Design review of a minibinder against an Anaerostipes YlbF family regulator

The target was a YlbF family regulator from Anaerostipes, or possibly one domain of it. Its site was a helical surface where lysines and arginines accompanied a largely nonpolar patch.

Target sequence: MEELFTAKLRELERQYQDMRSQIALMQKKDHQEIKKEFQAKKNVYDKTMSLLQEKTKDCRSPAVKALNEAQTAYDMKIRKIMTEDMPRYMSGNDRQEAKVEAKALYAEYSIDFAVQAAQSALLAVLSALDEQMNFEEWRKENE

Starting binder, 64 residues: GMTVEEAAKKFKELVDAAETEEEKEEAKLIMDQIFFAFLYDGSEEIEELDRIYDEMIEELEAKN

Predicted complex (target, then binder):
């Protein structure tokens, strides 16, 4: 259990380091290079998400399926906010400014959400380890 | 996903159908929602849609 959690946390760290490196490099790129980089990253991301959804369609675990459905519902809610509600929030703004503001808001929100998710993942790991130790102690006392 | 051609057709339908100021405001909102969907999806066609949007808004505001 602990070794699996450690491996997953290492992958999270690698993703963060890659993101920092890419953002630093983007400061040196012109507008056309940014457009090309965005599209390349989007294509990879979309393909990864499609493959993940294919693998989870046949998932045997009802618990894992329920968690994945909750993530889908979250994604749908975010899309609704950004496409259906955001125009109402930005109605007093120049439309060209509104485009930039909506994108900047979502980028900032997305980074903040990732930070919170990392913190809660640590809590989930500690809680799982604690419960495993409680179970092992119970087992010893009842055998 | 909606194409730019489909969005342009929808914009034209909304503009043609809107008569009252309330209907014009609703048409603008629906056009904005379609535009923001392209924006959220990171569509390469967003610049073309932006020009079409501006043309349709001019047409809408010129009515009556």
């Amino acid at each position: 259990m602990e070794e699996l959690f450690t491996a997953k946390l290492r992958e999270l760290e690698r993703q963060y380091q890659d993101m920092r490196s890419q953002i630093a490099l983007m400061q040196k790129k012109d507008h056309q290079e940014i457009k090309k980089e965005f599209q390349a990253k989007k294509n990879v991301y979309d393909k990864t998400m499609s493959l993940l959804q294919e693998k989870t369609k046949d998932c045997r675990s009802p618990a894992v399926k329920a968690l994945n459905e909750a993530q889908t519902a979250y994604d749908m809610k975010i899309r609704k906010i950004m496409t259906e509600d955001m125009p109402r929030y930005m109605s007093g703004n120049d439309r060209q400014e509104a485009k930039v503001e909506a994108k900047a808001l979502y980028a900032e929100y997305s980074i903040d959400f990732a930070v919170q998710a990392a913190q809660s993942a640590l809590l989930a790991v500690l809680s799982a380890l604690d419960e495993q130790m409680n179970f092992e102690e119970w087992r010893k006392e009842n055998e | 996903g909606m194409t730019v051609e489909e969005a342009a057709k929808k914009f034209k339908e909304l503009v043609d159908a809107a008569e009252t100021e309330e209907e014009k405001e609703e048409a603008k909102l629906i056009m904005d929602q379609i535009f923001f969907a392209f924006l959220y999806d990171g569509s390469e066609e967003i610049e073309e849609l932006d020009r079409i949007y501006d043309e349709m808004i001019e047409e809408l505001e010129a009515k009556n």

At the start, the binder's second helix set Phe36 against the target's Thr83, Met86, Pro87 and Ala102, and Tyr40 against the target's Arg79, Met82, Thr83 and Tyr106. Its third helix supplied the acids Glu47, Asp50 and Asp54, which formed salt bridges to the target. All structures and outcomes here are computed predictions, with no laboratory measurement behind them. Each variant was built from the best design so far, called the baseline, and compared with it.

1. The changes were L29K and E44V, and the predicted verdict was strongly destabilizing for binding. Binder Leu29 had rested against target Arg88, whereas lysine found no lasting contact, perhaps because the positive charges repelled. In the binder's loop, Val44 only grazed target Gln39, where glutamate had packed. Binder Gln33 also lost its hydrogen bond to the backbone of target Glu84.

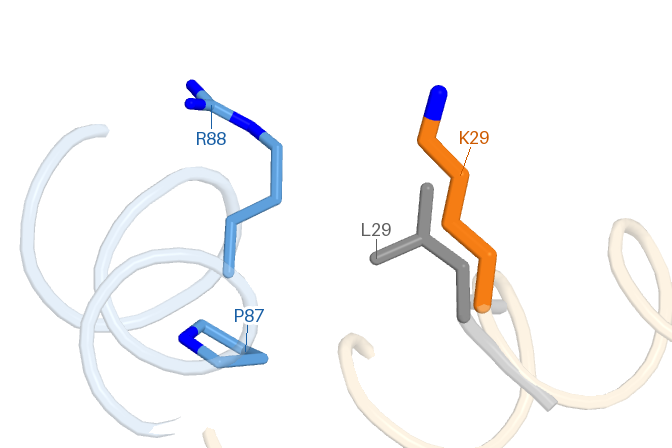
L29K near target Pro87 and Arg88, with the old side chain in gray, the new one in orange and target residues in blue. Throughout, dashed lines are the polar contacts of just the one model drawn; the text counts only contacts that most of the models share.

2. With F36Y and L39F, the modelled grip on the target loosened. Binder Tyr36 kept target Thr83 and Pro87 but exchanged Met86 and Ala102 for Lys99. Binder Phe39 preserved leucine's contacts with target Lys99 and Lys103. The binder's Ala37 and Tyr40 both left target Thr83, and its Gln33 hydrogen bond disappeared, suggesting that the bulkier pair shifted the helix.

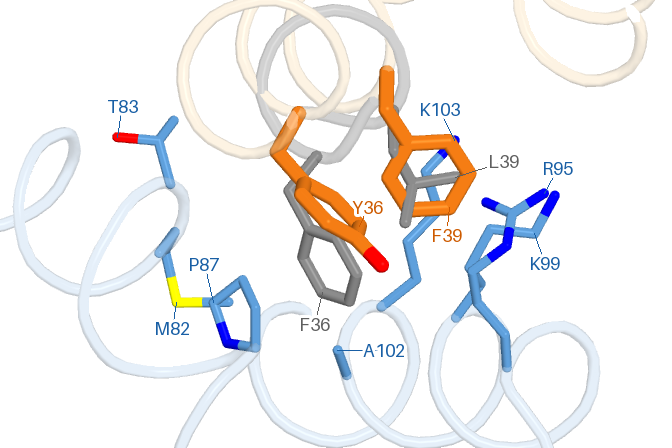
F36Y and L39F among target Thr83, Pro87, Lys99, Ala102 and Lys103.

3. Relative to the baseline, A37N and Y53H strengthened the predicted association. Binder Asn37 kept alanine's packing against target Thr83 and added a hydrogen bond to Arg79. Binder His53 lay against target Arg95, as tyrosine had, and also hydrogen-bonded to it. The binder's Leu29 and Gln33 gained contact with target Pro87. Either new bond to an arginine may have helped, and both changes entered the baseline.

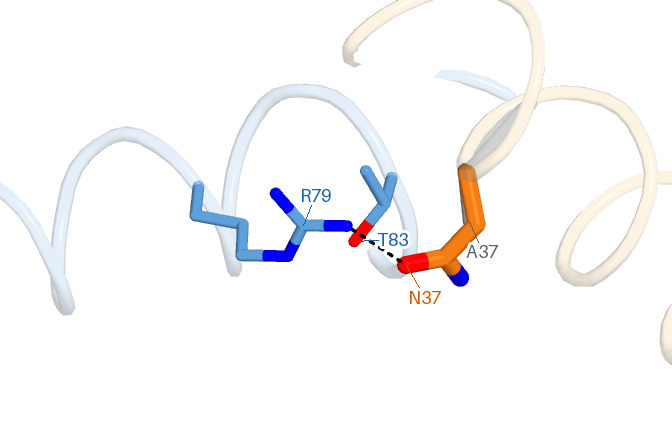
A37N beside target Arg79 and Thr83.

4. The L29E and E44S variant looked like a far worse binder than the baseline in the model. Binder Glu29 gave up leucine's packing against target Pro87 and Arg88, and the short binder Ser44 no longer held target Gln39. The binder's Asp32 and Gln33 also came away from target Pro87. Even a charge complementary to the arginine apparently could not replace the nonpolar contact.

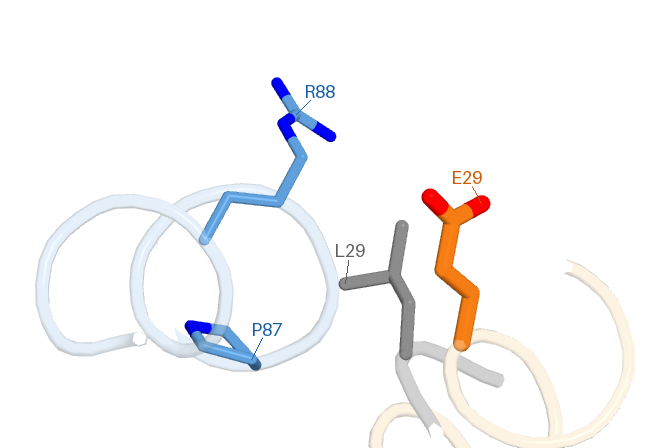
L29E beside target Pro87 and Arg88.

5. The variant with N37E and G42Y was predicted to be a much worse binder than the baseline. No reliable pose emerged, so its contacts could not explain the result. Previously, binder Asn37 had hydrogen-bonded to target Arg79, and the backbone of binder Gly42 to target Gln39. Glycine allows backbone angles that other residues resist, and the loop may have needed them.

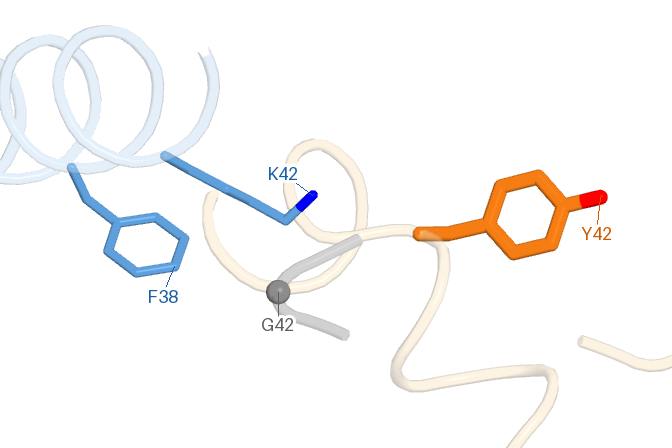
G42Y overlaid on the baseline pose, near target Phe38 and Lys42.

6. Introducing F36Y and D50V brought a steep decline in predicted binding. Binder Tyr36 kept all of phenylalanine's partners. Binder Asp50 had formed salt bridges with target Arg95 and Lys99 and a hydrogen bond with Gln96, whereas valine only brushed the latter two. Target Arg95 lost its bonds to binder His53 and Asp54 and paired with binder Asp32. The disrupted charge network seemed the likelier cause.

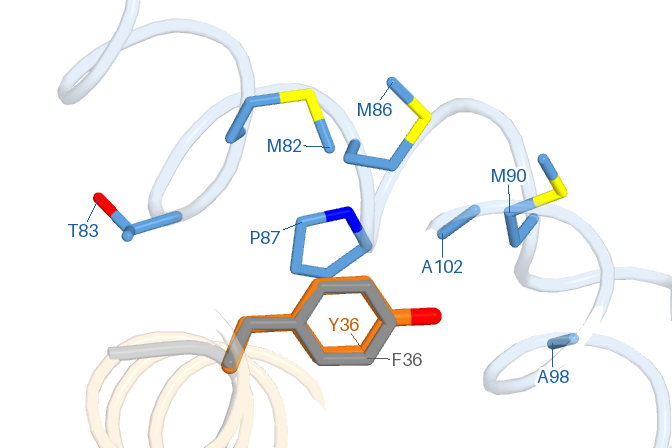
F36Y against target Thr83, Met86, Pro87 and Ala102.

7. For F36W with E47D, the computed verdict was strongly destabilizing for binding. Binder Trp36 retained the old contacts and reached target Ala98, and binder Asp47 kept the salt bridge to target Lys35. However, binder Leu29 left target Pro87 and Arg88, and binder Asp32 left that proline too. The larger ring may have lifted this stretch of helix, though the shorter acid could also have contributed.

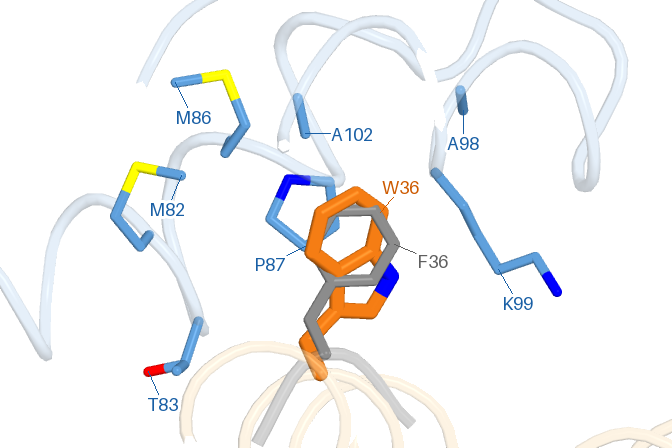
F36W among target Thr83, Met86, Pro87, Ala98 and Ala102.

8. The predicted grip of the D50Q and D54Y variant loosened sharply, and the binder could not be placed with confidence. Both binder aspartates had formed salt bridges with target Arg95, and Asp50 another with target Lys99. Neutral replacements presumably left this basic patch without enough opposing charge.

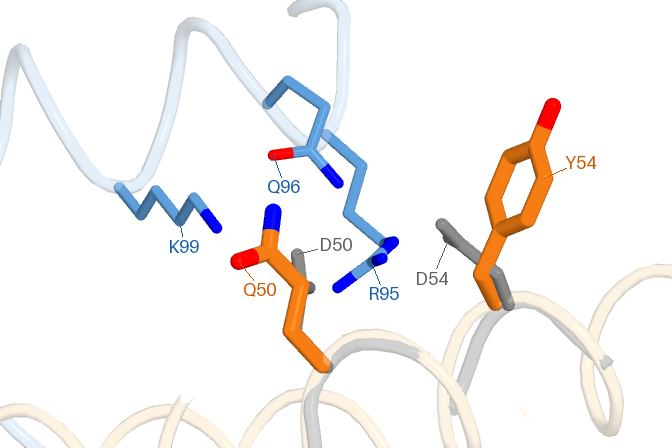
D50Q and D54Y overlaid on the baseline pose, near target Arg95, Gln96 and Lys99.

9. Compared with the baseline, Q33K and H53A greatly weakened the modelled association. Binder Lys33 still touched target Glu84, but lost glutamine's hydrogen bond to that residue's backbone and brought a positive charge near target Arg88. Binder Ala53 scarcely reached target Arg95, which histidine had bonded to. A new contact between that arginine and binder Phe35 evidently did not compensate.

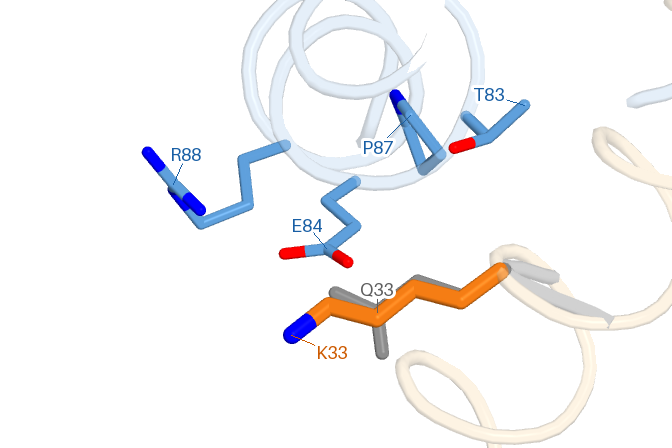
Q33K near target Thr83, Glu84, Pro87 and Arg88.

10. The F36Y and L39M variant looked like a better binder than the baseline in the prediction. Binder Tyr36 occupied the same patch as phenylalanine. Binder Met39 lay against target Lys99 and Lys103, though without leucine's backbone hydrogen bond to the latter, and binder Asp54 gained a hydrogen bond to target Gln96. These contacts did not clearly explain the gain, although flexible methionine may have suited the lysines' hydrocarbon stems. Both changes were carried forward.

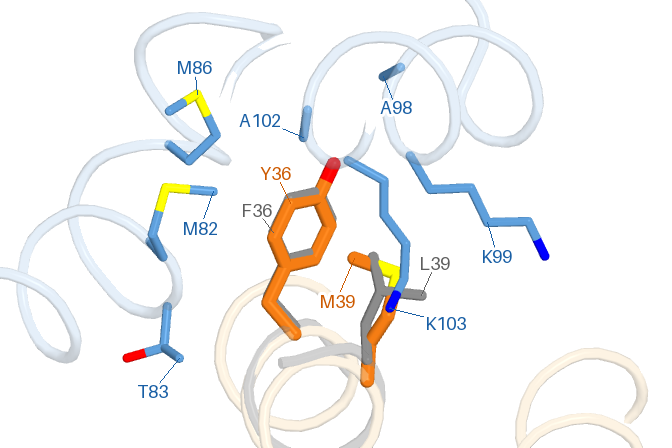
F36Y and L39M among target Thr83, Met86, Lys99, Ala102 and Lys103.

11. The variant carrying L29G and D50I was computed to be a far worse binder than the baseline, and no dependable pose was found. Glycine removed the binder side chain that had covered target Pro87 and Arg88, and it tends to destabilize helices. Isoleucine removed the charge facing target Arg95 and Lys99. Either loss could have been responsible.

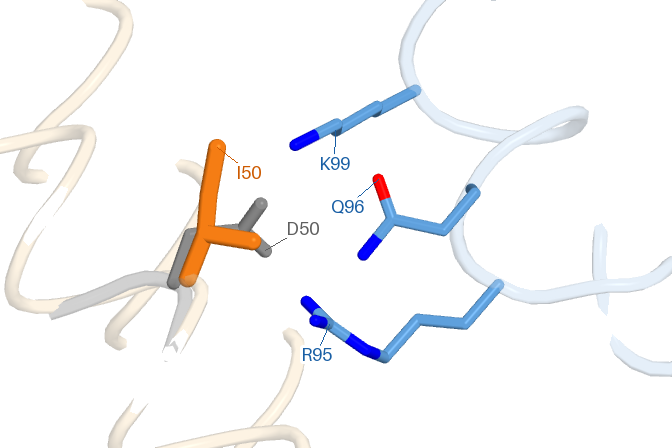
D50I overlaid on the baseline pose, near target Arg95, Gln96 and Lys99.

12. Introducing L29Y and M39Q gave a large drop in expected binding. Binder Tyr29 kept target Arg88 and hydrogen-bonded to the backbone of target Glu84, while binder Gln33 lost its own bond there. Binder positions 29, 32 and 33 all left target Pro87, and binder Gln39 regained the backbone bond to target Lys103 but lost Lys99. The new polar bonds seemed a poor trade for that packing.

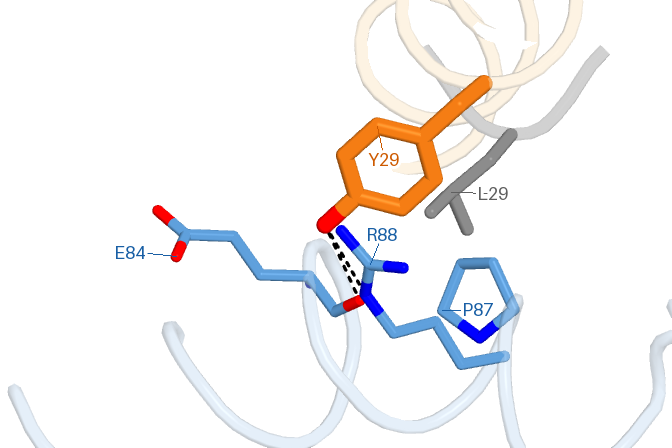
L29Y beside target Glu84, Pro87 and Arg88.

13. The changes Y36F and M39D were predicted to be severely destabilizing for binding, and the pose was uncertain. Phenylalanine at binder position 36 had served in earlier baselines, so suspicion fell on the aspartate. Although its charge complemented target Lys99 and Lys103, it was probably too short and polar to lie along them as methionine had.

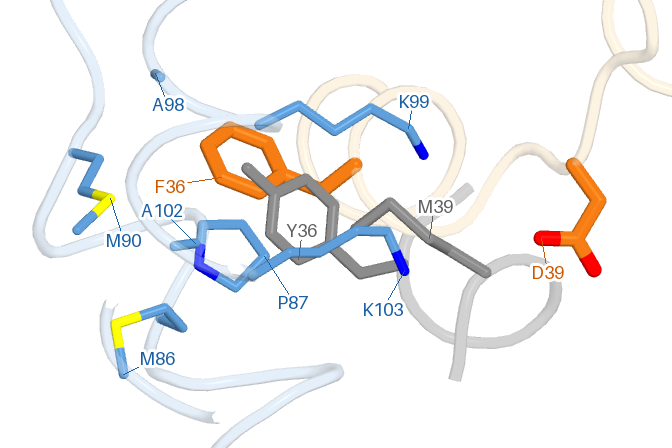
Y36F and M39D with target Met86, Pro87, Lys99, Ala102 and Lys103.

14. With Y40W and D50F, the computed grip became far looser. Binder Trp40 kept tyrosine's partners and added target Ile78, but binder Phe50 merely leaned on target Gln96, without aspartate's salt bridges or hydrogen bonds. The binder's Tyr36, Gly42 and Glu47 lost their links to target Ala102, Gln39 and Lys35, respectively. Lost charge and added bulk may both have mattered.

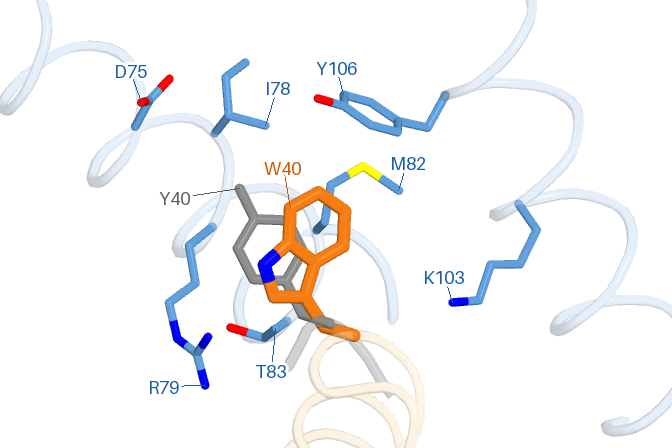
Y40W among target Ile78, Arg79, Met82, Thr83 and Tyr106.

15. Relative to the baseline, F35Q and E47L weakened the predicted association by a wide margin. Binder Gln35 hardly met target Lys99, where phenylalanine had packed, and binder Leu47 could not replace the salt bridge to target Lys35. The loss apparently spread to the central aromatics, as binder Tyr36 left target Ala102 and binder Tyr40 left target Tyr106.

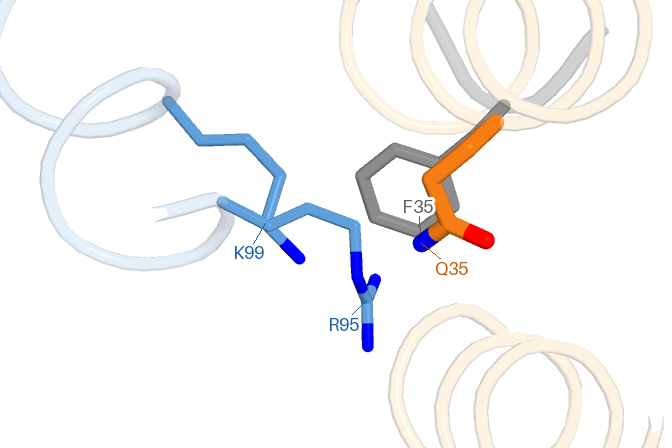
F35Q near target Arg95 and Lys99.

16. The G42S and E47K variant looked like a much poorer binder than the baseline when modelled, and it had no trustworthy pose. In the baseline arrangement, binder Lys47 would have faced target Lys35, turning attraction into repulsion. Serine may also have strained the binder loop whose backbone had bonded to target Gln39.

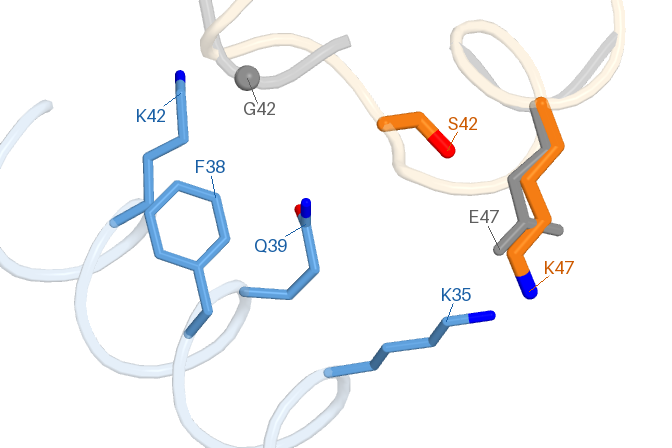
G42S and E47K overlaid on the baseline pose, near target Lys35, Phe38, Gln39 and Lys42.

17. The Q33N and G42I variant was expected to bind far worse than the baseline. Its placement was unresolved, leaving no new contacts to interpret. The shorter amide at binder position 33 may have fallen short of the backbone of target Glu84, and branched isoleucine may have fitted poorly in the loop beside target Gln39.

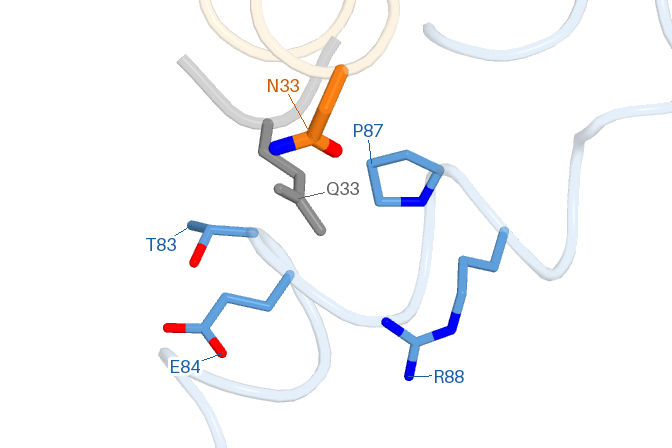
Q33N overlaid on the baseline pose, near target Thr83, Glu84, Pro87 and Arg88.

18. Introducing G42D and D54Q produced a large decline in predicted binding, again without a credible pose. Glutamine could not reproduce the salt bridge from binder Asp54 to target Arg95. Aspartate added a side chain in place of the binder's loop glycine, possibly disturbing the backbone bond to target Gln39.

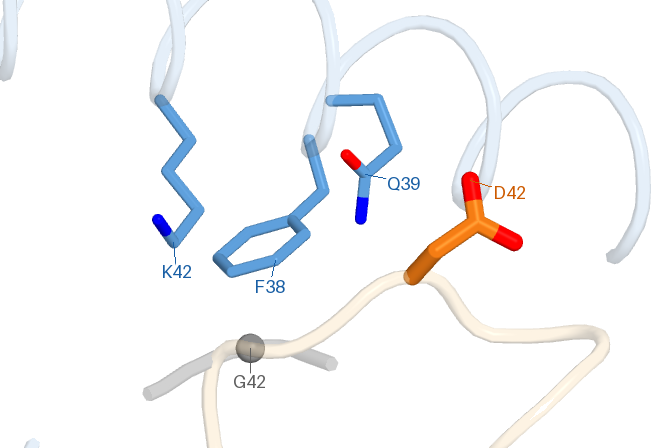
G42D overlaid on the baseline pose, near target Phe38, Gln39 and Lys42.

The best design was variant 10, which carried F36Y, A37N, L39M and Y53H. It was predicted to bind far better than the start, with a confidently modelled interface.

Final sequence: GMTVEEAAKKFKELVDAAETEEEKEEAKLIMDQIFYNFMYDGSEEIEELDRIHDEMIEELEAKN

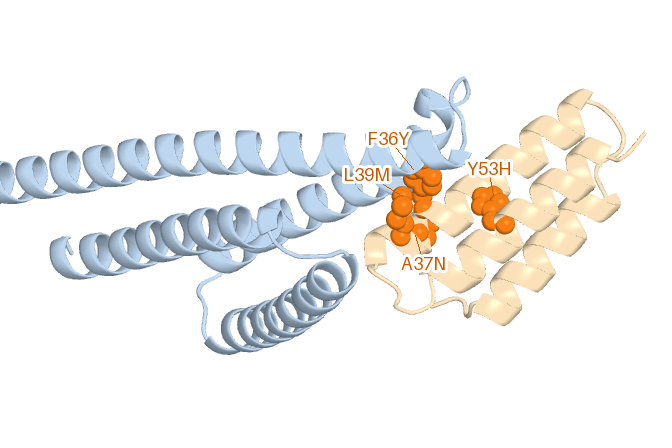
The final complex, with the target in pale blue, the binder in pale orange and side chains that differ from the start as orange spheres.

Because changes came in pairs, preferences at single positions remain inferences. On the binder's second helix, the predictions favored leucine at 29 against target Pro87 and Arg88, glutamine at 33 for the backbone of target Glu84, and asparagine at 37 for target Arg79. The central packing came from binder Tyr36 and Tyr40 around target Thr83, with binder Phe35 and Met39 against target Lys99. Tyrosine at 36 improved the design only alongside methionine at 39. Elsewhere, the predictions favored glycine at binder position 42, glutamate at 47 for target Lys35, and aspartates at 50 and 54 with histidine at 53 for the patch formed by target Arg95, Gln96 and Lys99.

The predictions disfavored variants that removed those acids, replaced binder Leu29 or Gly42, put lysine near the target's basic residues, or placed phenylalanine, glutamine or aspartate at binder position 39. Tryptophan at binder position 36 or 40 reached more of the target, but only in variants that lost contacts elsewhere. Overall, they favored keeping the nonpolar packing and salt bridges intact, and adding hydrogen bonds where these cost neither.